Biochemist: The target is the HTH-type transcriptional regulator RcdA from Burkholderiaceae.

Target sequence: MTRVRAALRRQDFVDAAVEVIAAHGVAGATTRRIAEAAGCPLASLHYVFHTKDDLFDAVYESLFDLLAMNAPADSEFRSFGELAGWQLRKMVEWLVQHPSYARAQSELIQWAERHRPDFALKTYVQTLERTIAYLGKCAPQVNHGAIESVARMSIILIDGLLNSWQGDTNIHQLRANLDHASSALEAFATSLSSSTVQT

Starting minibinder: GPFNMSKPEAREKYYSVLDELLAKVGDDLSEEDEAALMSAILEAASFFSSPAAAKDPEGQKALYDKVKAIKDRILSS

Predicted starting complex, target first:
Amino acid sequence: MTRVRAALRRQDFVDAAVEVIAAHGVAGATTRRIAEAAGCPLASLHYVFHTKDDLFDAVYESLFDLLAMNAPADSEFRSFGELAGWQLRKMVEWLVQHPSYARAQSELIQWAERHRPDFALKTYVQTLERTIAYLGKCAPQVNHGAIESVARMSIILIDGLLNSWQGDTNIHQLRANLDHASSALEAFATSLSSSTVQT
Amino acid sequence: GPFNMSKPEAREKYYSVLDELLAKVGDDLSEEDEAALMSAILEAASFFSSPAAAKDPEGQKALYDKVKAIKDRILSS
Repeated sequence: MTRVRAALRRQDFVDAAVEVIAAHGVAGATTRRIAEAAGCPLASLHYVFHTKDDLFDAVYESLFDLLAMNAPADSEFRSFGELAGWQLRKMVEWLVQHPSYARAQSELIQWAERHRPDFALKTYVQTLERTIAYLGKCAPQVNHGAIESVARMSIILIDGLLNSWQGDTNIHQLRANLDHASSALEAFATSLSSSTVQT
Repeated sequence: GPFNMSKPEAREKYYSVLDELLAKVGDDLSEEDEAALMSAILEAASFFSSPAAAKDPEGQKALYDKVKAIKDRILSS
């Protein structure tokens, strides 16, 4: 199928783009450098991606797909709080184990907020929608408002944790911050799931 | 052995299985088989984008065996 072969070629270029962005920032991530990192001619890159924006979209899509793949769909959780804290840990732990993706995400977000606010908004909305869908699938009994509030807070915490880590590169401090953030998110989610029965 | 390899060599070996399969089947894939191959591409991206991949021969072998099993199943159908 041309679809599967196209996906394989796209993923090769995404992986190369992630490495180049991580090493050189967004401004240094020229299509020439990306084609070199992928080990292919520049014309092959342009055949797959018409613009750099198309390539950056593909980087974000791959990141979301990779994070979703590492978040089990059928996990058993005793509470919405436990689910919320656990998913935050899994997302951050994956990024720790994939530092080029973590760096590239941070570089793209900062660049987009400065230079392409429409792209930054689209990316935020897509991230939020995927997080809501995941939490809603795992906790279908929880009302949508609570799901959305926890999803928004999770994004805030991940962005903050990554920004702090990229600043000092202290993995020990990152893990300590993650423990606190996960506990805070668990408490927040618990308060939202129990508040519907207030007198 | 064949699974105590550098990250680039192990990645090339994994993707060669996919390339060989796609060369043989072309467009003749079920939706189920297409989904399995899409998942295999993402799984390889996740594994090989980590620095740990080059130092994980058991992980390399497990990943290779999985994609080879997918290929063998599709080609035998």

Structural biologist: Every structure and outcome here is computed, with no lab measurement behind it.

Biochemist: What happens to affinity when the first trial swaps binder Leu22 to Glu and Ser50 to Gln?

Structural biologist: Predicted affinity holds about steady, so the starting design remains the incumbent. Position 22 trades packing against target Val4 and Arg5 for contact with Met1 and a salt bridge to Arg5. Gln50 stays against target His98 but loses serine's hydrogen bond to the Gln97 backbone. Gains and losses may cancel.

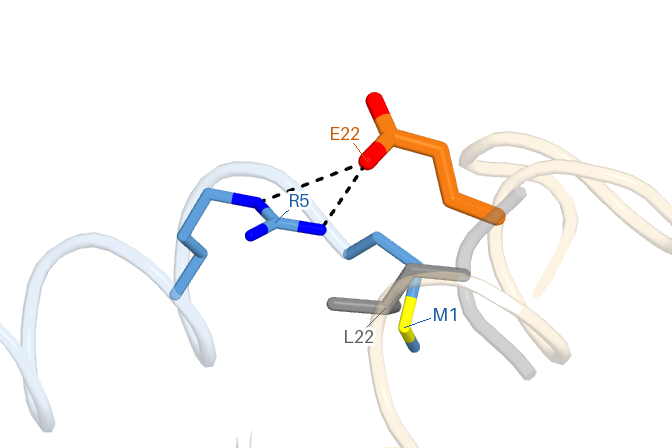
Leu22 to Glu beside target Met1 and Arg5, with the old side chain gray, the new one orange and target residues blue. Throughout, dashed lines are the polar contacts of just the one model drawn; the discussion ignores those that don't recur across predictions.

Biochemist: Would binder Arg11 to Tyr and Met38 to Lys disrupt binding?

Structural biologist: Yes, predicted binding is badly disrupted. Arg11 forms salt bridges with target Asp12 and Asp15, which neutral tyrosine cannot, and Met38 lies against target Arg3, Val4 and Ala7. The variant has no reliable placement, so its contacts are unknown.

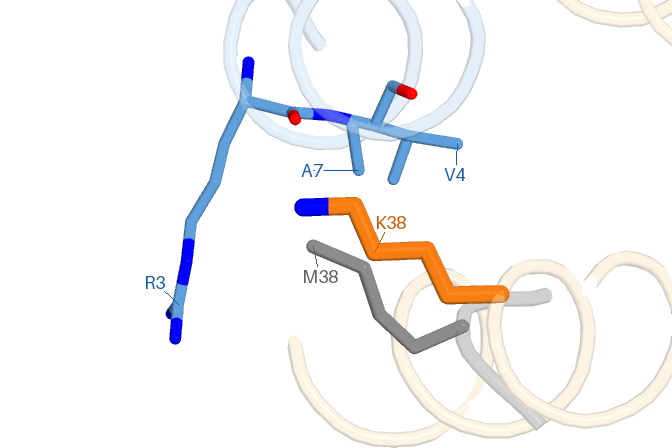
Met38 to Lys, with target Arg3, Val4 and Ala7.

Biochemist: How do you rate binder Arg11 to Tyr, Tyr14 to Met and Ser46 to Ala?

Structural biologist: Harmful, most likely, to predicted binding. Tyr14 has no consistent partner, but Ser46 hydrogen-bonds to target Trp94 and, through backbone, His98. Losing its hydroxyl may matter, though the new arrangement is uncertain.

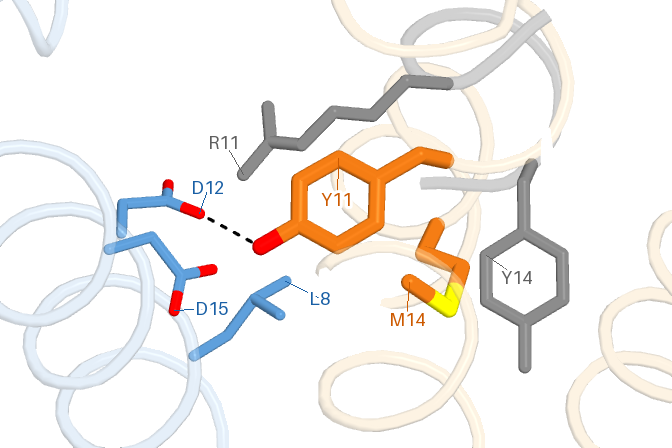
Arg11 to Tyr and Tyr14 to Met, with target Leu8, Asp12 and Asp15.

Biochemist: After binder Glu34 to Ala, Leu42 to Gln and Ser46 to Ala, does binding go down?

Structural biologist: Yes, predicted binding goes far down. The swaps remove the charge pairing with target Arg3, a hydrophobic side chain against Asp65, Leu66 and Met69, and the hydroxyl near Trp94. Any of these could contribute.

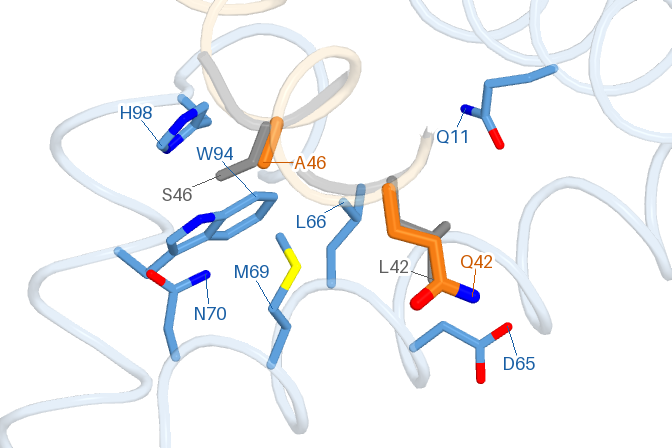
Leu42 to Gln and Ser46 to Ala, with target Leu66, Met69, Trp94 and His98.

Biochemist: Is binding impaired by binder Arg11 to Tyr and Val25 to Leu?

Structural biologist: Yes, severely, in the prediction. Val25 has no regular target contact, so Arg11's lost salt bridges are a suspect, but neither swap is isolated.

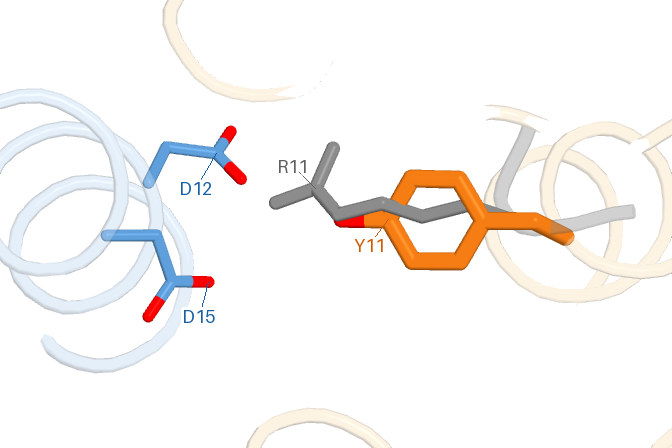
Arg11 to Tyr, with target Asp12 and Asp15.

Biochemist: What happens to affinity with just Arg11 to Tyr and Ser46 to Ala in the binder?

Structural biologist: Computed affinity falls sharply. Polar links to the target's aspartates and Trp94 are at stake together, which may loosen both contacting helices of the binder.

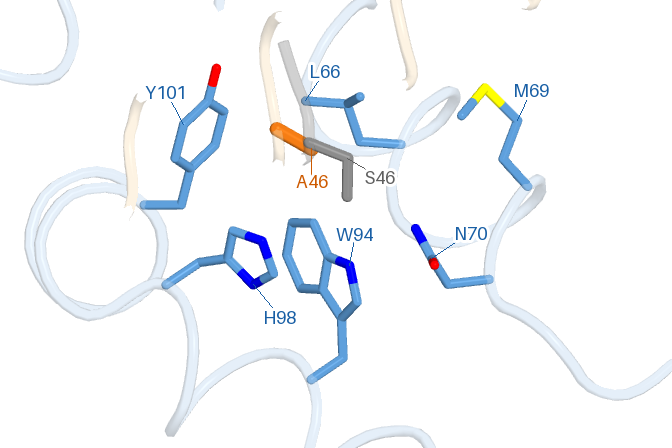
Ser46 to Ala, with target Trp94, His98 and Tyr101.

Biochemist: Would binder Gly26 to Ile and Leu42 to Asn disrupt binding?

Structural biologist: Yes, modelled binding is heavily disrupted. Polar asparagine probably suits target Leu66 and Met69 less than leucine does. Gly26 makes no lasting target contact, but its loop may need glycine's flexibility.

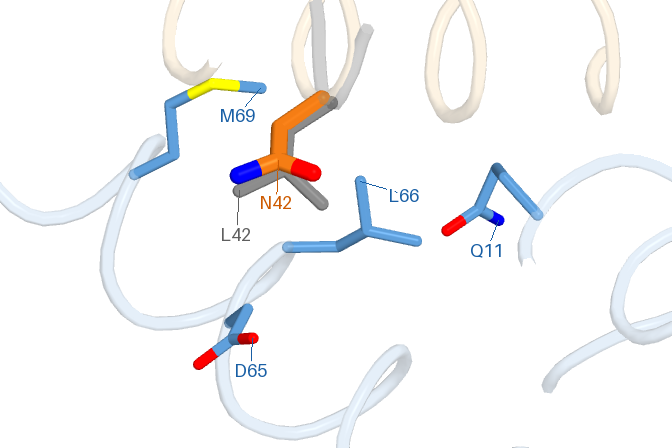
Leu42 to Asn, with target Asp65, Leu66 and Met69.

Biochemist: Rate binder Leu22 to Glu, Glu34 to Val and Ala45 to Arg.

Structural biologist: Very harmful, by the prediction. Glu22 is tolerated in the first trial, which points toward the others. Valine cannot keep Glu34's salt bridge with target Arg3, and arginine may crowd the spot where Ala45 meets target Gln11.

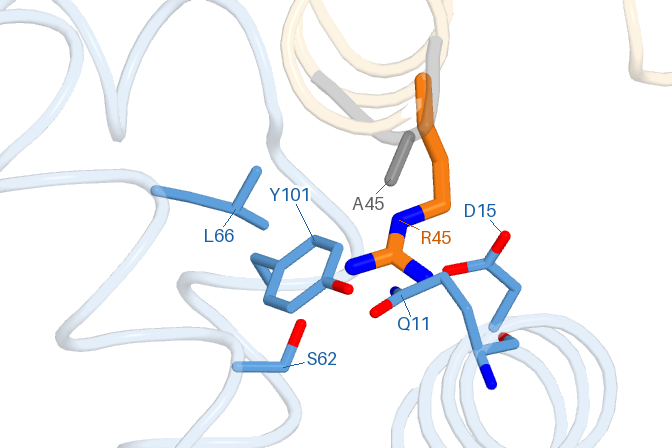
Ala45 to Arg, with target Gln11, Asp15 and Tyr101.

Biochemist: Does binding drop after binder Leu37 to Ile and Ser50 to Gln?

Structural biologist: Yes, predicted binding drops steeply. Leu37 rests on target Val4, and Ser50 meets target Gln97 and His98. Since Gln50 is tolerated earlier, isoleucine's branching may fit poorly, but the contacts don't explain so large a loss.

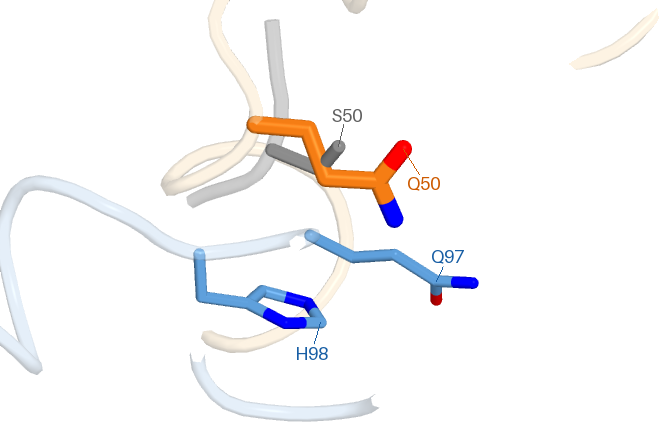
Ser50 to Gln, with target Gln97 and His98.

Biochemist: Is binding impaired by binder Leu22 to Tyr and Ala23 to Glu?

Structural biologist: Not at all; predicted binding is enhanced, and this becomes the incumbent. Tyr22 lies against target Met1 instead of Val4 and Arg5. Ala23 only grazes target Arg5, and Glu23 has no stable partner. Elsewhere, binder Lys7 gains a salt bridge to target Asp15. The ring may suit methionine, but neither swap earns the credit alone.

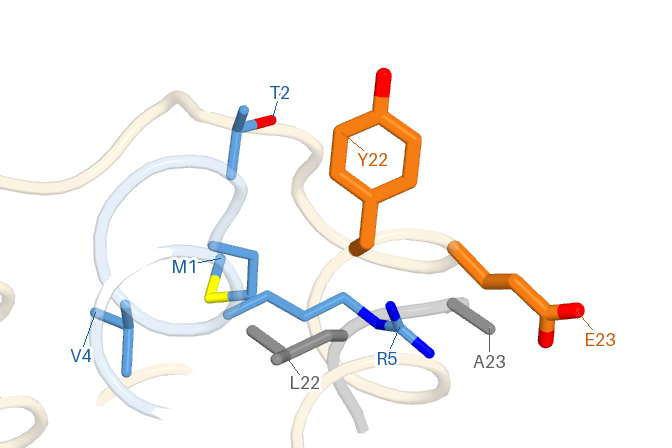
Leu22 to Tyr and Ala23 to Glu, with target Met1, Val4 and Arg5.

Biochemist: What happens to affinity when this incumbent takes Tyr14 to Met and Ser46 to Ala?

Structural biologist: Expected affinity falls a long way. Tyr14 merely brushes target Leu8, whereas Ser46 bonds to target Trp94. Every Ala46 variant fares worse, suggesting the hydroxyl matters, though that swap never comes alone.

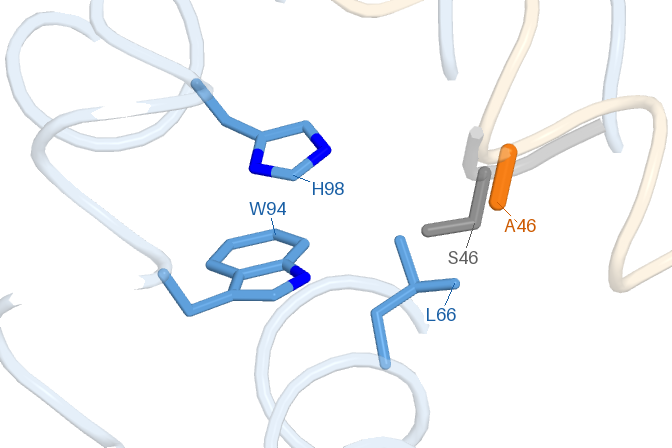
Ser46 to Ala, with target Leu66, Trp94 and His98.

Biochemist: Would binder Arg11 to Tyr, Glu23 to Ala and Ser46 to Ala disrupt binding?

Structural biologist: Yes, predicted binding suffers greatly. Glu23 has no firm contact to lose, so the likelier cause is again giving up the salt bridges to target Asp12 and Asp15 together with the serine hydroxyl.

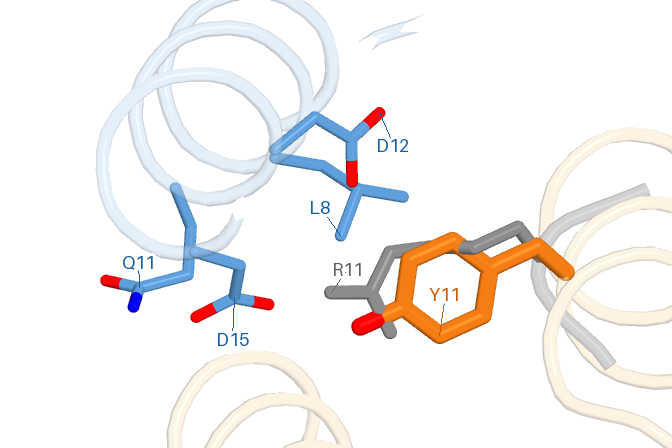
Arg11 to Tyr, with target Leu8, Gln11, Asp12 and Asp15.

Biochemist: How do Arg11 to Tyr and Met38 to Lys rate on this incumbent?

Structural biologist: Most likely very harmful to predicted binding, as on the starting design. Binder Tyr22 and Glu23 don't rescue the pair, and no dependable arrangement emerges to show what replaces Arg11's salt bridges or Met38's packing.

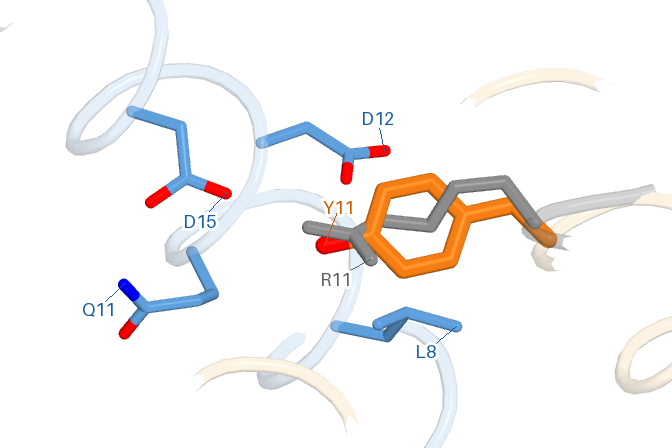
Arg11 to Tyr, near target Leu8, Asp12 and Asp15.

Biochemist: After binder Arg11 to Tyr, Tyr22 to Glu and Ala44 to Phe, does binding go down?

Structural biologist: No, predicted binding goes far up instead, making this the incumbent. Tyr11 replaces the salt bridges with a hydrogen bond to target Asp15 and packs against Leu8, Asp12 and Asp15. Glu22 keeps contact with target Met1 and adds a salt bridge to Arg5. Binder Tyr14 and Leu18 also settle onto target Leu8.

Phe44, like the alanine before it, has no persistent target contact. It might adjust the binder's helices so that Tyr11 fits, but that is inference, and the gain belongs to the combination.

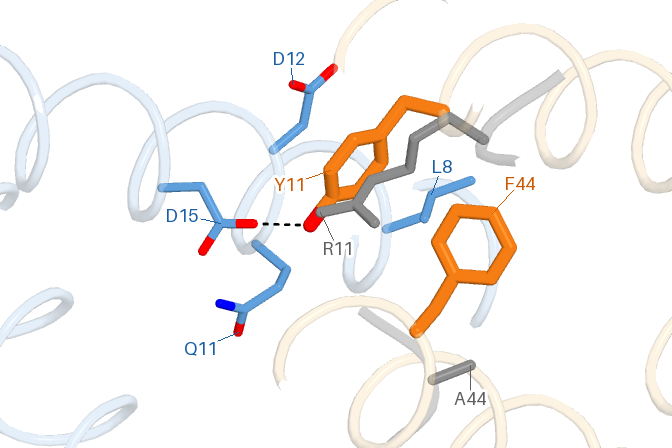
Arg11 to Tyr and Ala44 to Phe, with target Leu8, Gln11, Asp12 and Asp15.

Biochemist: Is binding impaired by binder Tyr15 to Gln, Leu21 to Lys and Ser46 to Glu?

Structural biologist: Yes, modelled binding is strongly impaired. Tyr15 covers target Leu8 and hydrogen-bonds to Asp12, while Leu21 touches target Met1. Polar replacements probably weaken that packing, and glutamate may be too large beside target Trp94. The new contacts are unclear.

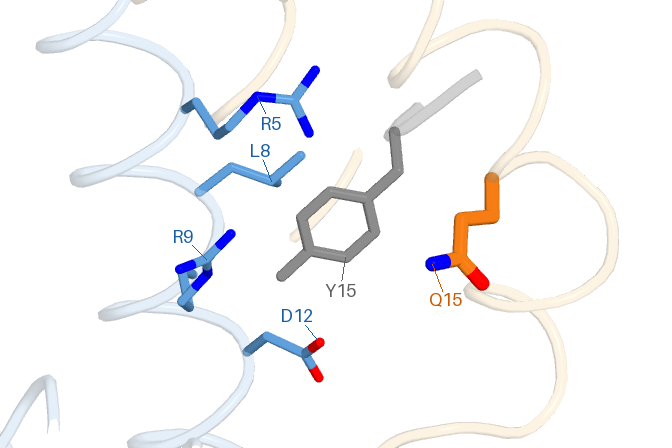
Tyr15 to Gln, with target Arg5, Leu8, Arg9 and Asp12.

Biochemist: What happens to affinity with binder Ala45 to Arg and Ser49 to Asn?

Structural biologist: Predicted affinity falls markedly. The original residues sit against target Gln11 and Tyr101, respectively. Both Arg45 variants do badly, which hints at limited room, though other swaps accompany it each time.

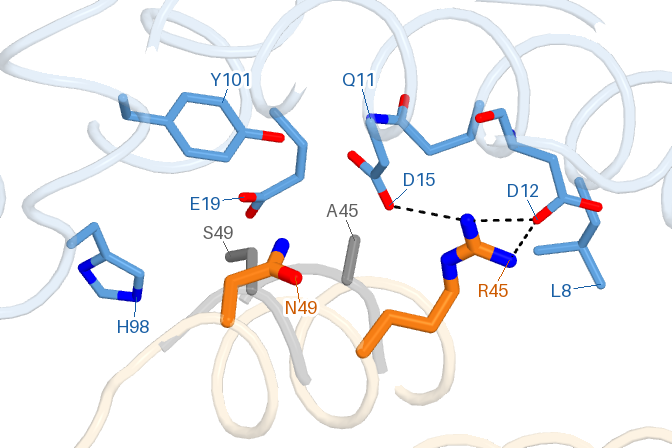
Ala45 to Arg and Ser49 to Asn, with target Gln11, His98 and Tyr101.

Biochemist: Would binder Lys7 to Arg and Met38 to Lys disrupt binding?

Structural biologist: No, they enhance predicted binding and join the incumbent. Arg7 keeps lysine's contact with target Asp15 and salt bridge to Glu19, adding a bridge to Asp12 and packing against Ala16. Its broad charged group plausibly spans this acidic patch better. Lys38 retains methionine's contacts with target Arg3, Val4 and Ala7, presumably through its hydrocarbon stem. Neither swap is tested separately.

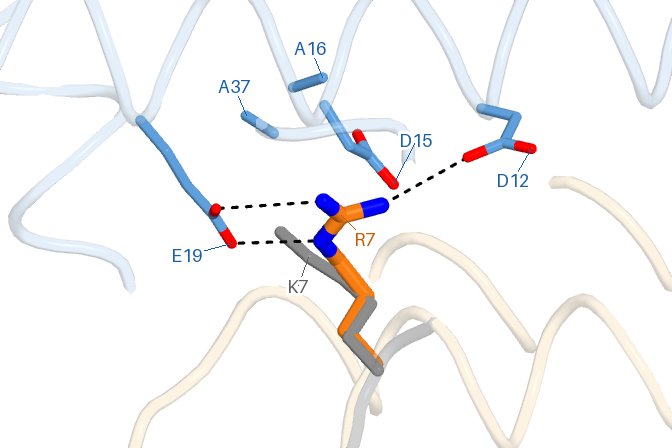
Lys7 to Arg, with target Asp12, Asp15, Ala16 and Glu19.

Biochemist: Rate binder Asp19 to Leu and Leu29 to Tyr.

Structural biologist: Very harmful, most likely, to computed binding. Leu19 touches target Arg5 but forfeits the salt bridge, and loop position 29 moves from target Met1 to Val4. Binder Tyr11 and Tyr15 also lose their hydrogen bonds to target Asp15 and Asp12. Their new ones to target Arg9 and Arg5 apparently don't compensate.

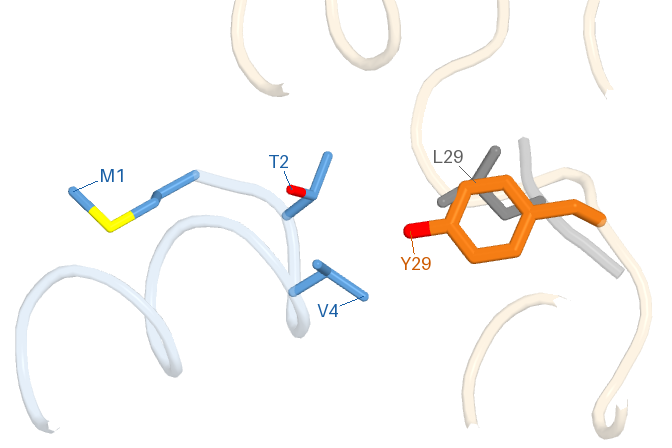
Leu29 to Tyr, with target Met1, Thr2 and Val4.

Biochemist: Which design is best overall?

Structural biologist: The incumbent carrying Lys7 to Arg, Arg11 to Tyr, Leu22 to Glu, Ala23 to Glu, Met38 to Lys and Ala44 to Phe. It is predicted to bind far better than the start.

Final sequence: GPFNMSRPEAYEKYYSVLDELEEKVGDDLSEEDEAALKSAILEFASFFSSPAAAKDPEGQKALYDKVKAIKDRILSS

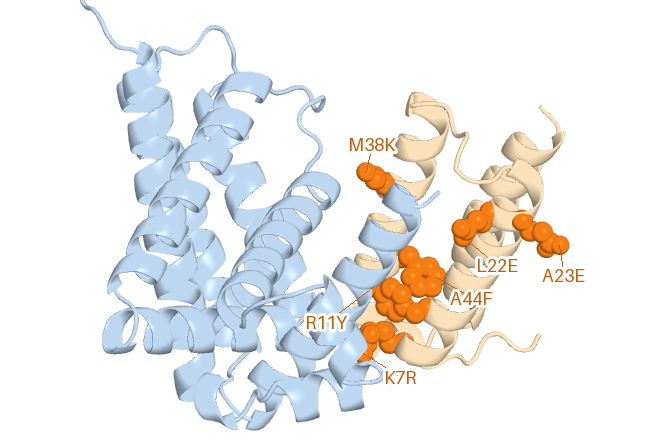
The final complex, with the target pale blue, the binder pale orange and side chains that differ from the start as orange spheres.

Biochemist: What does this target want from a binder?

Structural biologist: On the binder's first helix, the predictions favor matched charges around hydrophobic packing. Arg7 faces target Asp12 and Glu19, while Asp19 and Glu22 face target Arg5. Between them, binder Tyr11, Tyr14, Tyr15 and Leu18 gather around target Leu8, with tyrosine hydrogen bonds to Asp12 and Asp15.

On the second helix, they favor acidic Glu34 by target Arg3, Leu37 on target Val4, hydrophobic Leu42 by target Leu66, small Ala45 against target Gln11 and Ser46's hydroxyl by target Trp94.

They disfavor variants that strip the binder's charge at 19 or 34, make 42 polar, enlarge 45 or replace Ser46, though all this evidence comes from combined swaps. Context matters too: binder Tyr11 and Lys38 are favored only in designs that also carry Glu22 and Phe44.